Scientist: What surface of the target does this binder cover?

Colleague: The target is a bacterial acylphosphatase, and the binder, a nanobody, lies across a helix and the neighbouring strands. The structures, and every gain, loss or tie we discuss, are computed rather than measured.

Scientist: The target sequence is: MEQKRLYKIHVSGRVQGVGFRWSAVHQAQSLGITGLVRNLPDGRVYIEAEGLEQQLDAFLQWCHKGPGWGFVESVTFISCTPSHYRDFRIDY

The starting nanobody is: QLQLVESGGGLVQAGGSMRLSCAASGTIANYVPGWHRQAPGKQRELVAKIIGALLGYDDSVKGRFTISRDNTKNTVYLQMNSLKVEDTAVYYCAARAGPGALETYWGQGTQVTVSS

Numbering runs sequentially along each chain, with no antibody scheme. The first round puts leucine in place of the binder's Pro99, a CDR3 residue resting against the target's Asp57 and Gln61. Is that harmful or helpful to the complex?

Colleague: Harmful, by the prediction, so the start remains the best design so far. No reliable binding arrangement emerges. Proline's ring may hold the loop in a shape that suits the helix.

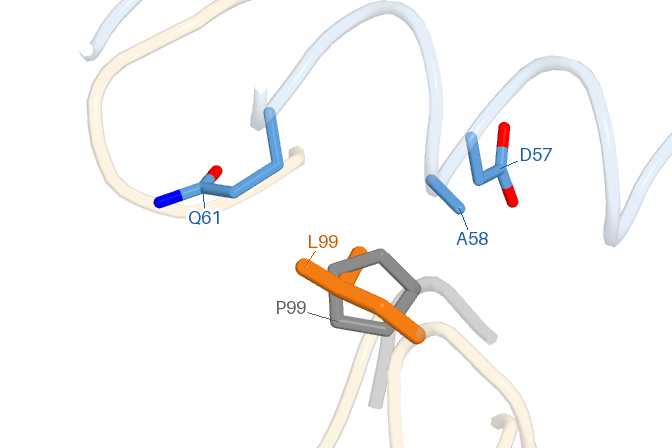
Leucine in place of Pro99 near the target's Asp57, Ala58 and Gln61, with the old side chain gray, the new one orange and target residues blue. These views use one predicted model apiece and draw its polar contacts as dashes; a bond that most other predictions lack is treated as absent in the text.

Scientist: Take that swap together with serine in place of Lys49. This CDR2 lysine forms salt bridges with the target's Glu53 and Asp57, hydrogen-bonds to Tyr7 and lies against Phe77. Is the pair tolerated without loss of affinity?

Colleague: No, predicted affinity falls sharply, and the binder's placement is uncertain. Since this fares worse than the leucine alone, Lys49 probably matters: serine has neither the reach nor the charge for that acidic patch.

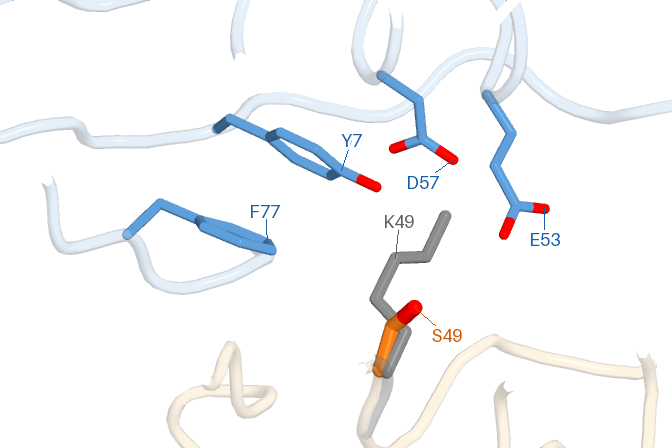
Serine in place of Lys49, overlaid on the earlier design's pose, with the target's Tyr7, Glu53, Asp57 and Phe77.

Scientist: How would binding shift with serine in place of Ala101, which only grazes the target's Gln54 from CDR3?

Colleague: It is predicted to stay about level, so the swap isn't kept. Serine grazes Gln54 too, and its hydroxyl apparently adds little.

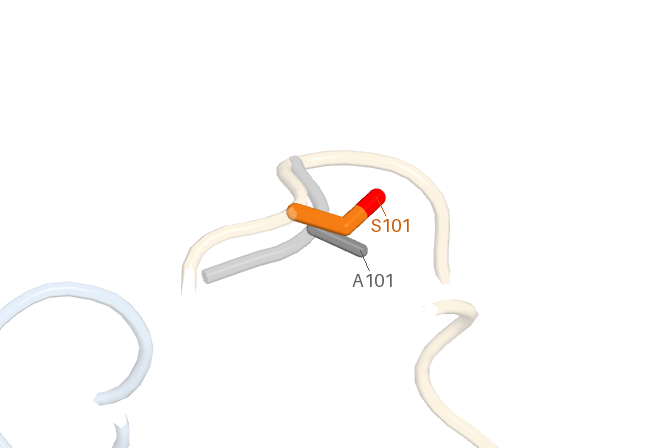
Serine in place of the binder's Ala101.

Scientist: Next door, Gly100 brushes the target's Gln54 and Ala58. What happens to binding with alanine in its place?

Colleague: Predicted binding hardly moves, and glycine stays. Alanine makes the same faint contacts, so a methyl group seems to offer little. A hydrogen bond from framework Gln43 to the target's Gln3 disappears without evident cost.

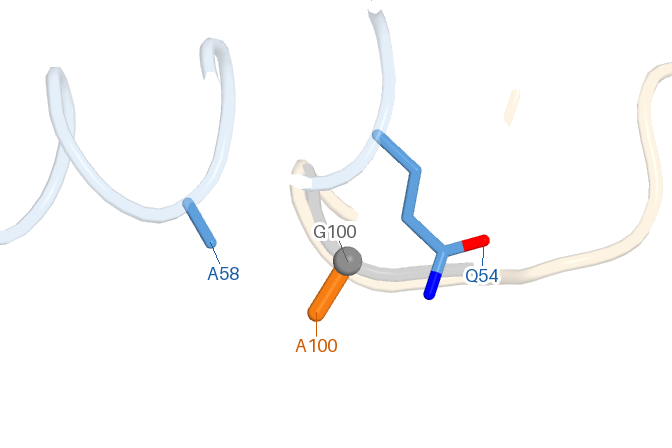
Alanine in place of Gly100, with the target's Gln54 and Ala58.

Scientist: Evaluate methionine in place of Pro99 plus asparagine in place of Ala101. The proline meets the target's Asp57 and Gln61, and the alanine skims Gln54. Better binder, worse or equivalent?

Colleague: Worse, as modelled, with no dependable view of the contacts. Losing proline's rigidity could again be responsible, though the asparagine may contribute.

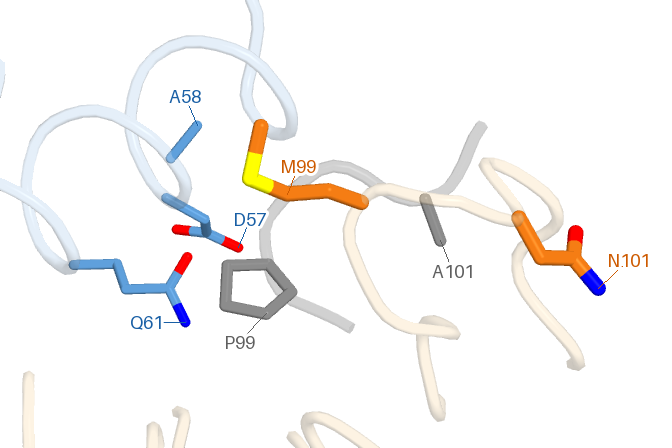
Methionine in place of Pro99 and asparagine in place of Ala101, overlaid on the earlier pose, with the target's Asp57, Ala58 and Gln61.

Scientist: In CDR2, Leu55 just reaches the target's Phe77. Is valine in its place harmful or helpful?

Colleague: Neither; it is computed as roughly neutral and isn't carried forward. Valine touches Phe77 just as lightly, suggesting this side chain bears little load.

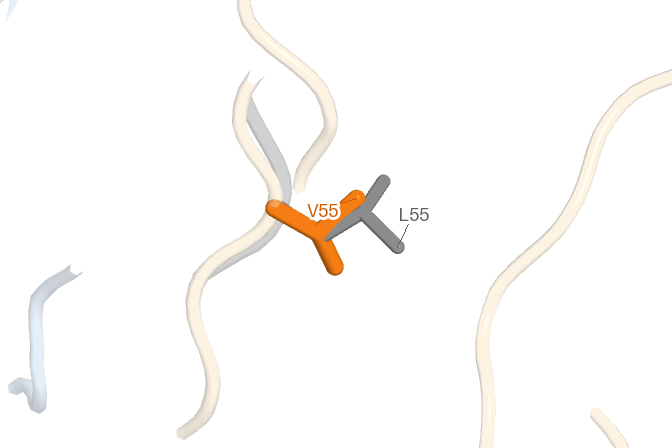
Valine in place of the binder's Leu55.

Scientist: Its neighbour Gly56 also brushes the target's Phe77. Is lysine in its place tolerated?

Colleague: No, a large loss of affinity is predicted, and the complex has no convincing arrangement. A long, charged side chain may not fit here, or the backbone may need glycine's flexibility.

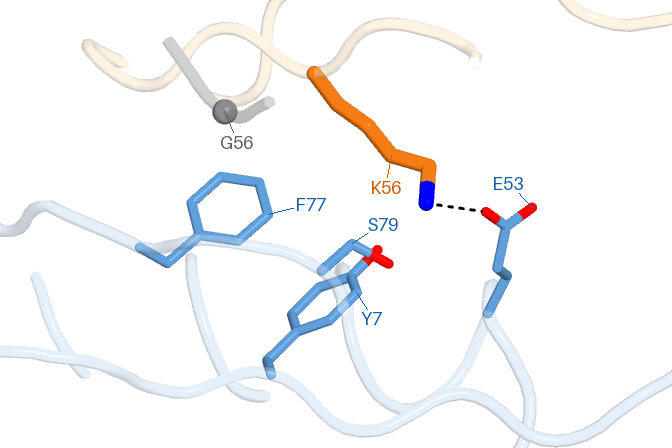
Lysine in place of Gly56, with the target's Tyr7, Glu53, Phe77 and Ser79.

Scientist: Leu54 in CDR2 sits against the target's His64 and Val75, while Arg96 in CDR3 forms salt bridges with its Glu53 and Asp57. How would binding shift with phenylalanine in place of Leu54 and threonine in place of Arg96?

Colleague: It is expected to weaken greatly, and the new contacts can't be trusted. The ring may be too bulky, or the lost charge may hurt; this round can't separate the two.

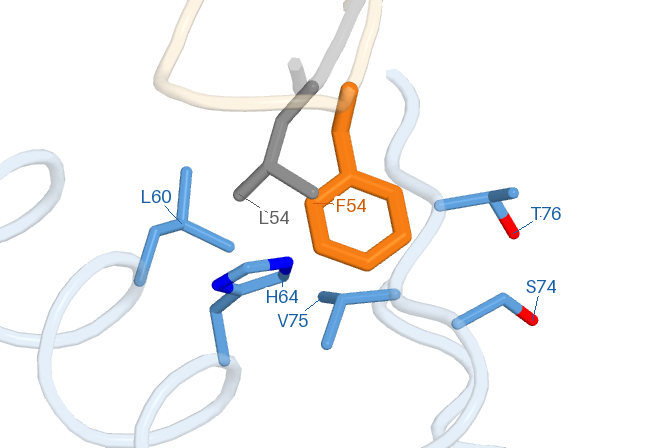
Phenylalanine in place of Leu54, overlaid on the earlier pose, with the target's Leu60, His64 and Val75.

Scientist: What happens with histidine in place of that Arg96, plus glycine in place of Asp58, a CDR2 residue salt-bridged to the target's Arg5?

Colleague: Modelled binding stays level, so neither is kept. The old residues' salt bridges go. His96 hydrogen-bonds to and leans on the target's Asp57, while Gly58 grazes its Ser79. Other contacts rearrange, including a new hydrogen bond from the binder's Thr104 to the target's Gln54, and the gains may offset the losses.

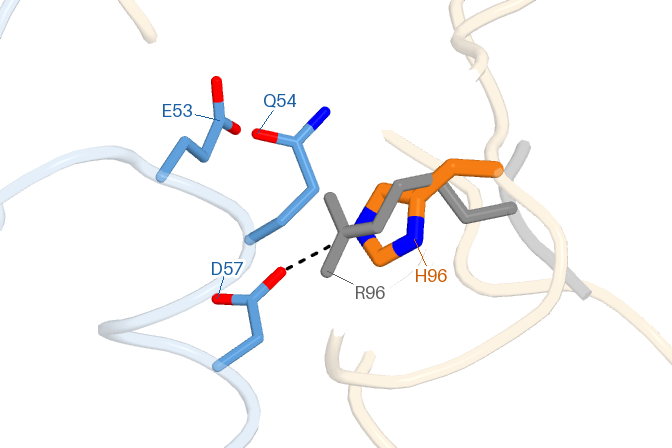
Histidine in place of Arg96, with the target's Glu53, Gln54 and Asp57.

Scientist: Evaluate histidine in place of Arg96 again, now with glutamine in place of Leu102, which lies against the target's Gln54 from CDR3. Better, worse or equivalent?

Colleague: A worse binder in the prediction, without a settled position on the target. Histidine was tolerated in the previous pairing, so suspicion falls on losing leucine's nonpolar packing, but that swap isn't isolated.

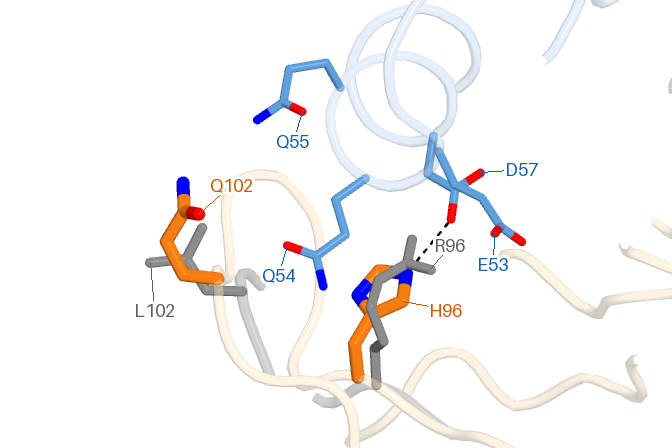
Histidine in place of Arg96 and glutamine in place of Leu102, with the target's Glu53, Gln54, Gln55 and Asp57.

Scientist: Consider phenylalanine in place of Leu55, which skims the target's Phe77, and alanine in place of Asp58, the partner of its Arg5. Harmful or helpful?

Colleague: Neither, by the estimate, so the start is still the best design so far. Phe55 only brushes the target's Phe77, and the new alanine its Ser79. The salt bridge goes, as does the backbone hydrogen bond from the binder's Asp59 to Ser79. Again the link to Arg5 looks dispensable.

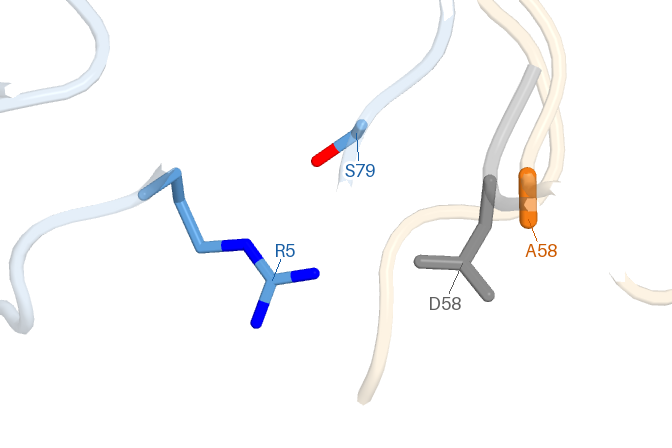
Alanine in place of Asp58, with the target's Arg5 and Ser79.

Scientist: Tyr57 in CDR2 shares a backbone hydrogen bond with the target's Ser79. Is leucine in its place tolerated, together with glutamine in place of Pro99, the proline against the target's Asp57 and Gln61?

Colleague: No, computed affinity drops steeply, and no clear docking emerges. Replacing proline is a familiar suspect. Leucine could in principle keep a backbone bond, but the tyrosine ring may help support CDR2.

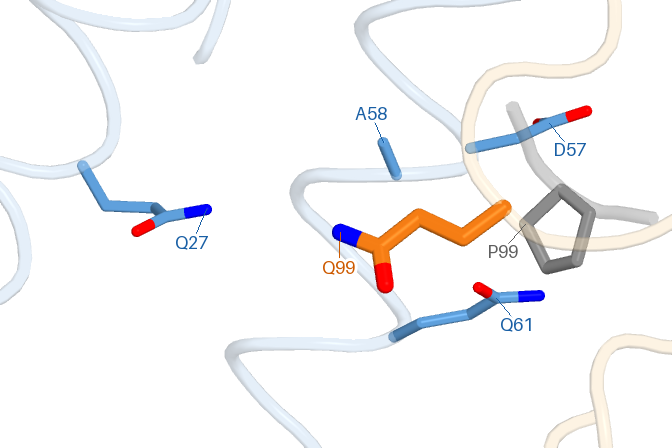
Glutamine in place of Pro99, with the target's Gln27, Asp57, Ala58 and Gln61.

Scientist: How would binding shift with isoleucine in place of Leu54 and tryptophan in place of Gly100? The leucine meets the target's His64 and Val75; the glycine scarcely reaches its Gln54 and Ala58.

Colleague: It is predicted to strengthen greatly, and this becomes the best design so far. Ile54 keeps leucine's partners and adds the target's Leu60 and Phe77, while Trp100 rests on its Ala58. The binder's Leu55 and Tyr57 gain backbone hydrogen bonds with Phe77, though Lys49 loses some packing and Ile51 trades the target's Leu60 for Gln61. Isoleucine's branching may favor strand-like pairing, and tryptophan may cover more of the helix, but neither can take sole credit.

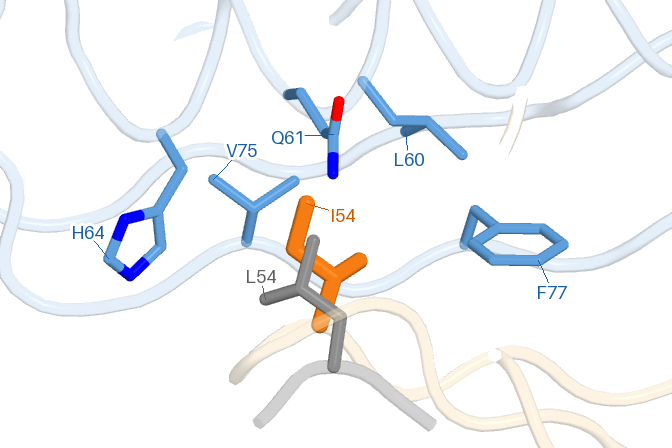
Isoleucine in place of Leu54, with the target's Leu60, Gln61, His64, Val75 and Phe77.

Scientist: On that design, what happens with isoleucine in place of Val32, a CDR1 residue with no consistent target contact?

Colleague: Predicted binding improves, making this the best design so far. Ile32 only grazes the target's Asp57 and Gln61, but the binder's Ile51, Pro99 and Trp100 gain packing against the target's Leu60, Ala58 and Gln55, respectively. The slightly larger side chain may help seat the neighbouring loops.

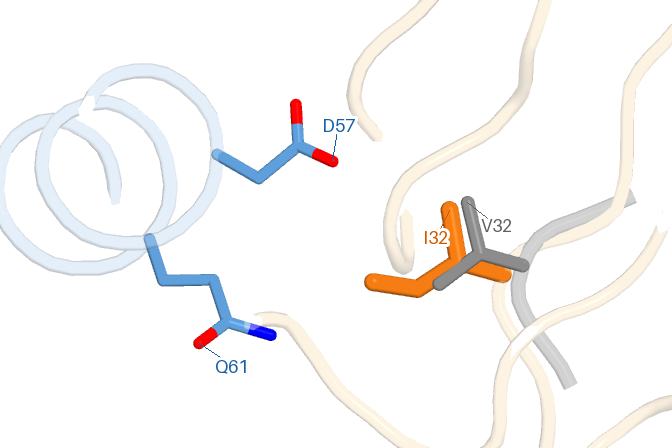
Isoleucine in place of Val32, with the target's Asp57 and Gln61.

Scientist: Evaluate glutamine in place of that lightly touching Ile32, with glutamate in place of Asp58, still paired with the target's Arg5. Better, worse or equivalent?

Colleague: Worse, as computed, so neither is kept. Glu58 preserves the salt bridge, while Gln32 brushes only the target's Gln61. The binder's Lys49 loses its hydrogen bond to Tyr7 and Ile51 leaves Leu60, although Pro99 gains a backbone hydrogen bond to the target's Gln54. A polar residue at 32 may support the loops less well, but the longer glutamate could also contribute.

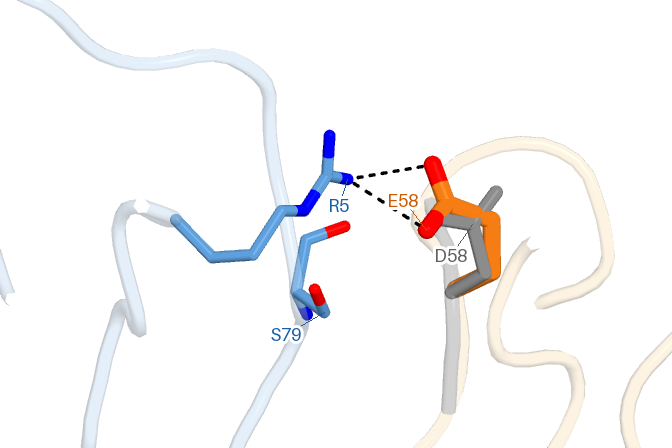
Glutamate in place of Asp58, with the target's Arg5 and Ser79.

Scientist: Ile51 in CDR2 nestles against the target's Asp57, Leu60 and Gln61. Is threonine in its place, with serine in place of the salt-bridging Asp58, harmful or helpful?

Colleague: Very harmful, the prediction says. Thr51 barely reaches the target's Asp57 and Gln61, and Ser58 only skims its Ile78 and Ser79. Framework Asp59 also comes away from Ile78. Since earlier pairs tolerated losing the Arg5 bridge, the smaller, more polar threonine is the likelier cause.

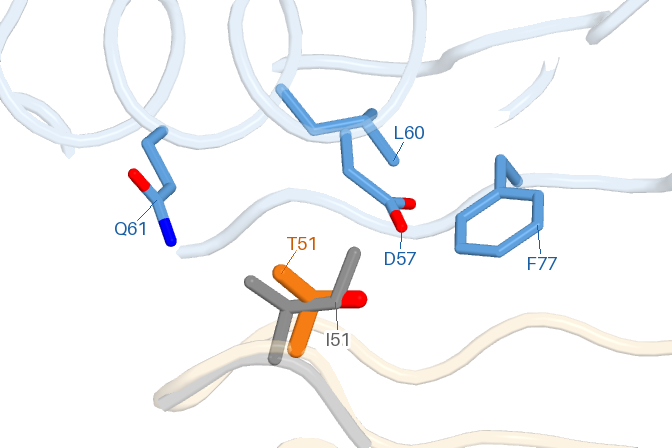
Threonine in place of Ile51, with the target's Asp57, Leu60, Gln61 and Phe77.

Scientist: Which design ranks highest overall?

Colleague: The one with isoleucine in place of both Val32 and Leu54, and tryptophan in place of Gly100. It is predicted to bind far better than the start, with a confidently modelled interface.

Its sequence is: QLQLVESGGGLVQAGGSMRLSCAASGTIANYIPGWHRQAPGKQRELVAKIIGAILGYDDSVKGRFTISRDNTKNTVYLQMNSLKVEDTAVYYCAARAGPWALETYWGQGTQVTVSS

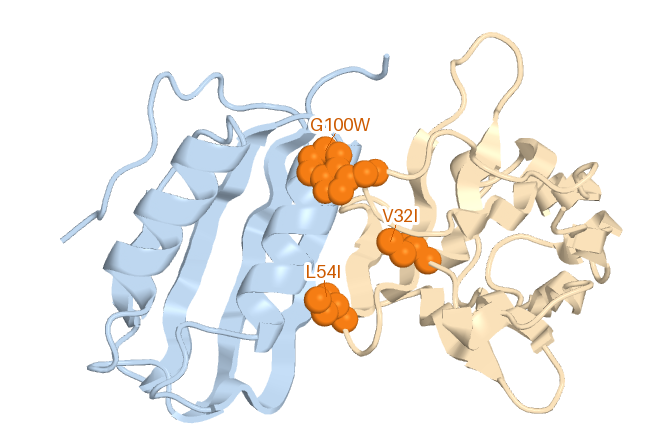
The whole final complex, with the target pale blue, the binder pale orange and side chains that differ from the start as orange spheres.

Scientist: So what does this target want from a binder?

Colleague: The predictions favor nonpolar packing on the helix and backbone pairing with the adjacent strand. In CDR2, Ile51 and Ile54 cover the region around the target's Leu60, while the backbones of binder residues 55, 57 and 59 pair with its Phe77 and Ser79. Lys49 supplies a long, positive side chain for the target's Glu53 and Asp57. In CDR3, they favor proline at 99 and, alongside Ile54, tryptophan at 100, which spreads over the target's Leu31, Gln54, Gln55 and Ala58. Isoleucine does better than valine at binder position 32.

The binder's side chains at 55, 58 and 101 look more forgiving. The predictions argue against replacing Pro99, shortening Lys49 to serine or putting lysine at 56. Less firmly, because those swaps come in pairs, they also discourage polar residues at 32, 51 and 102, and phenylalanine at 54 combined with threonine at 96.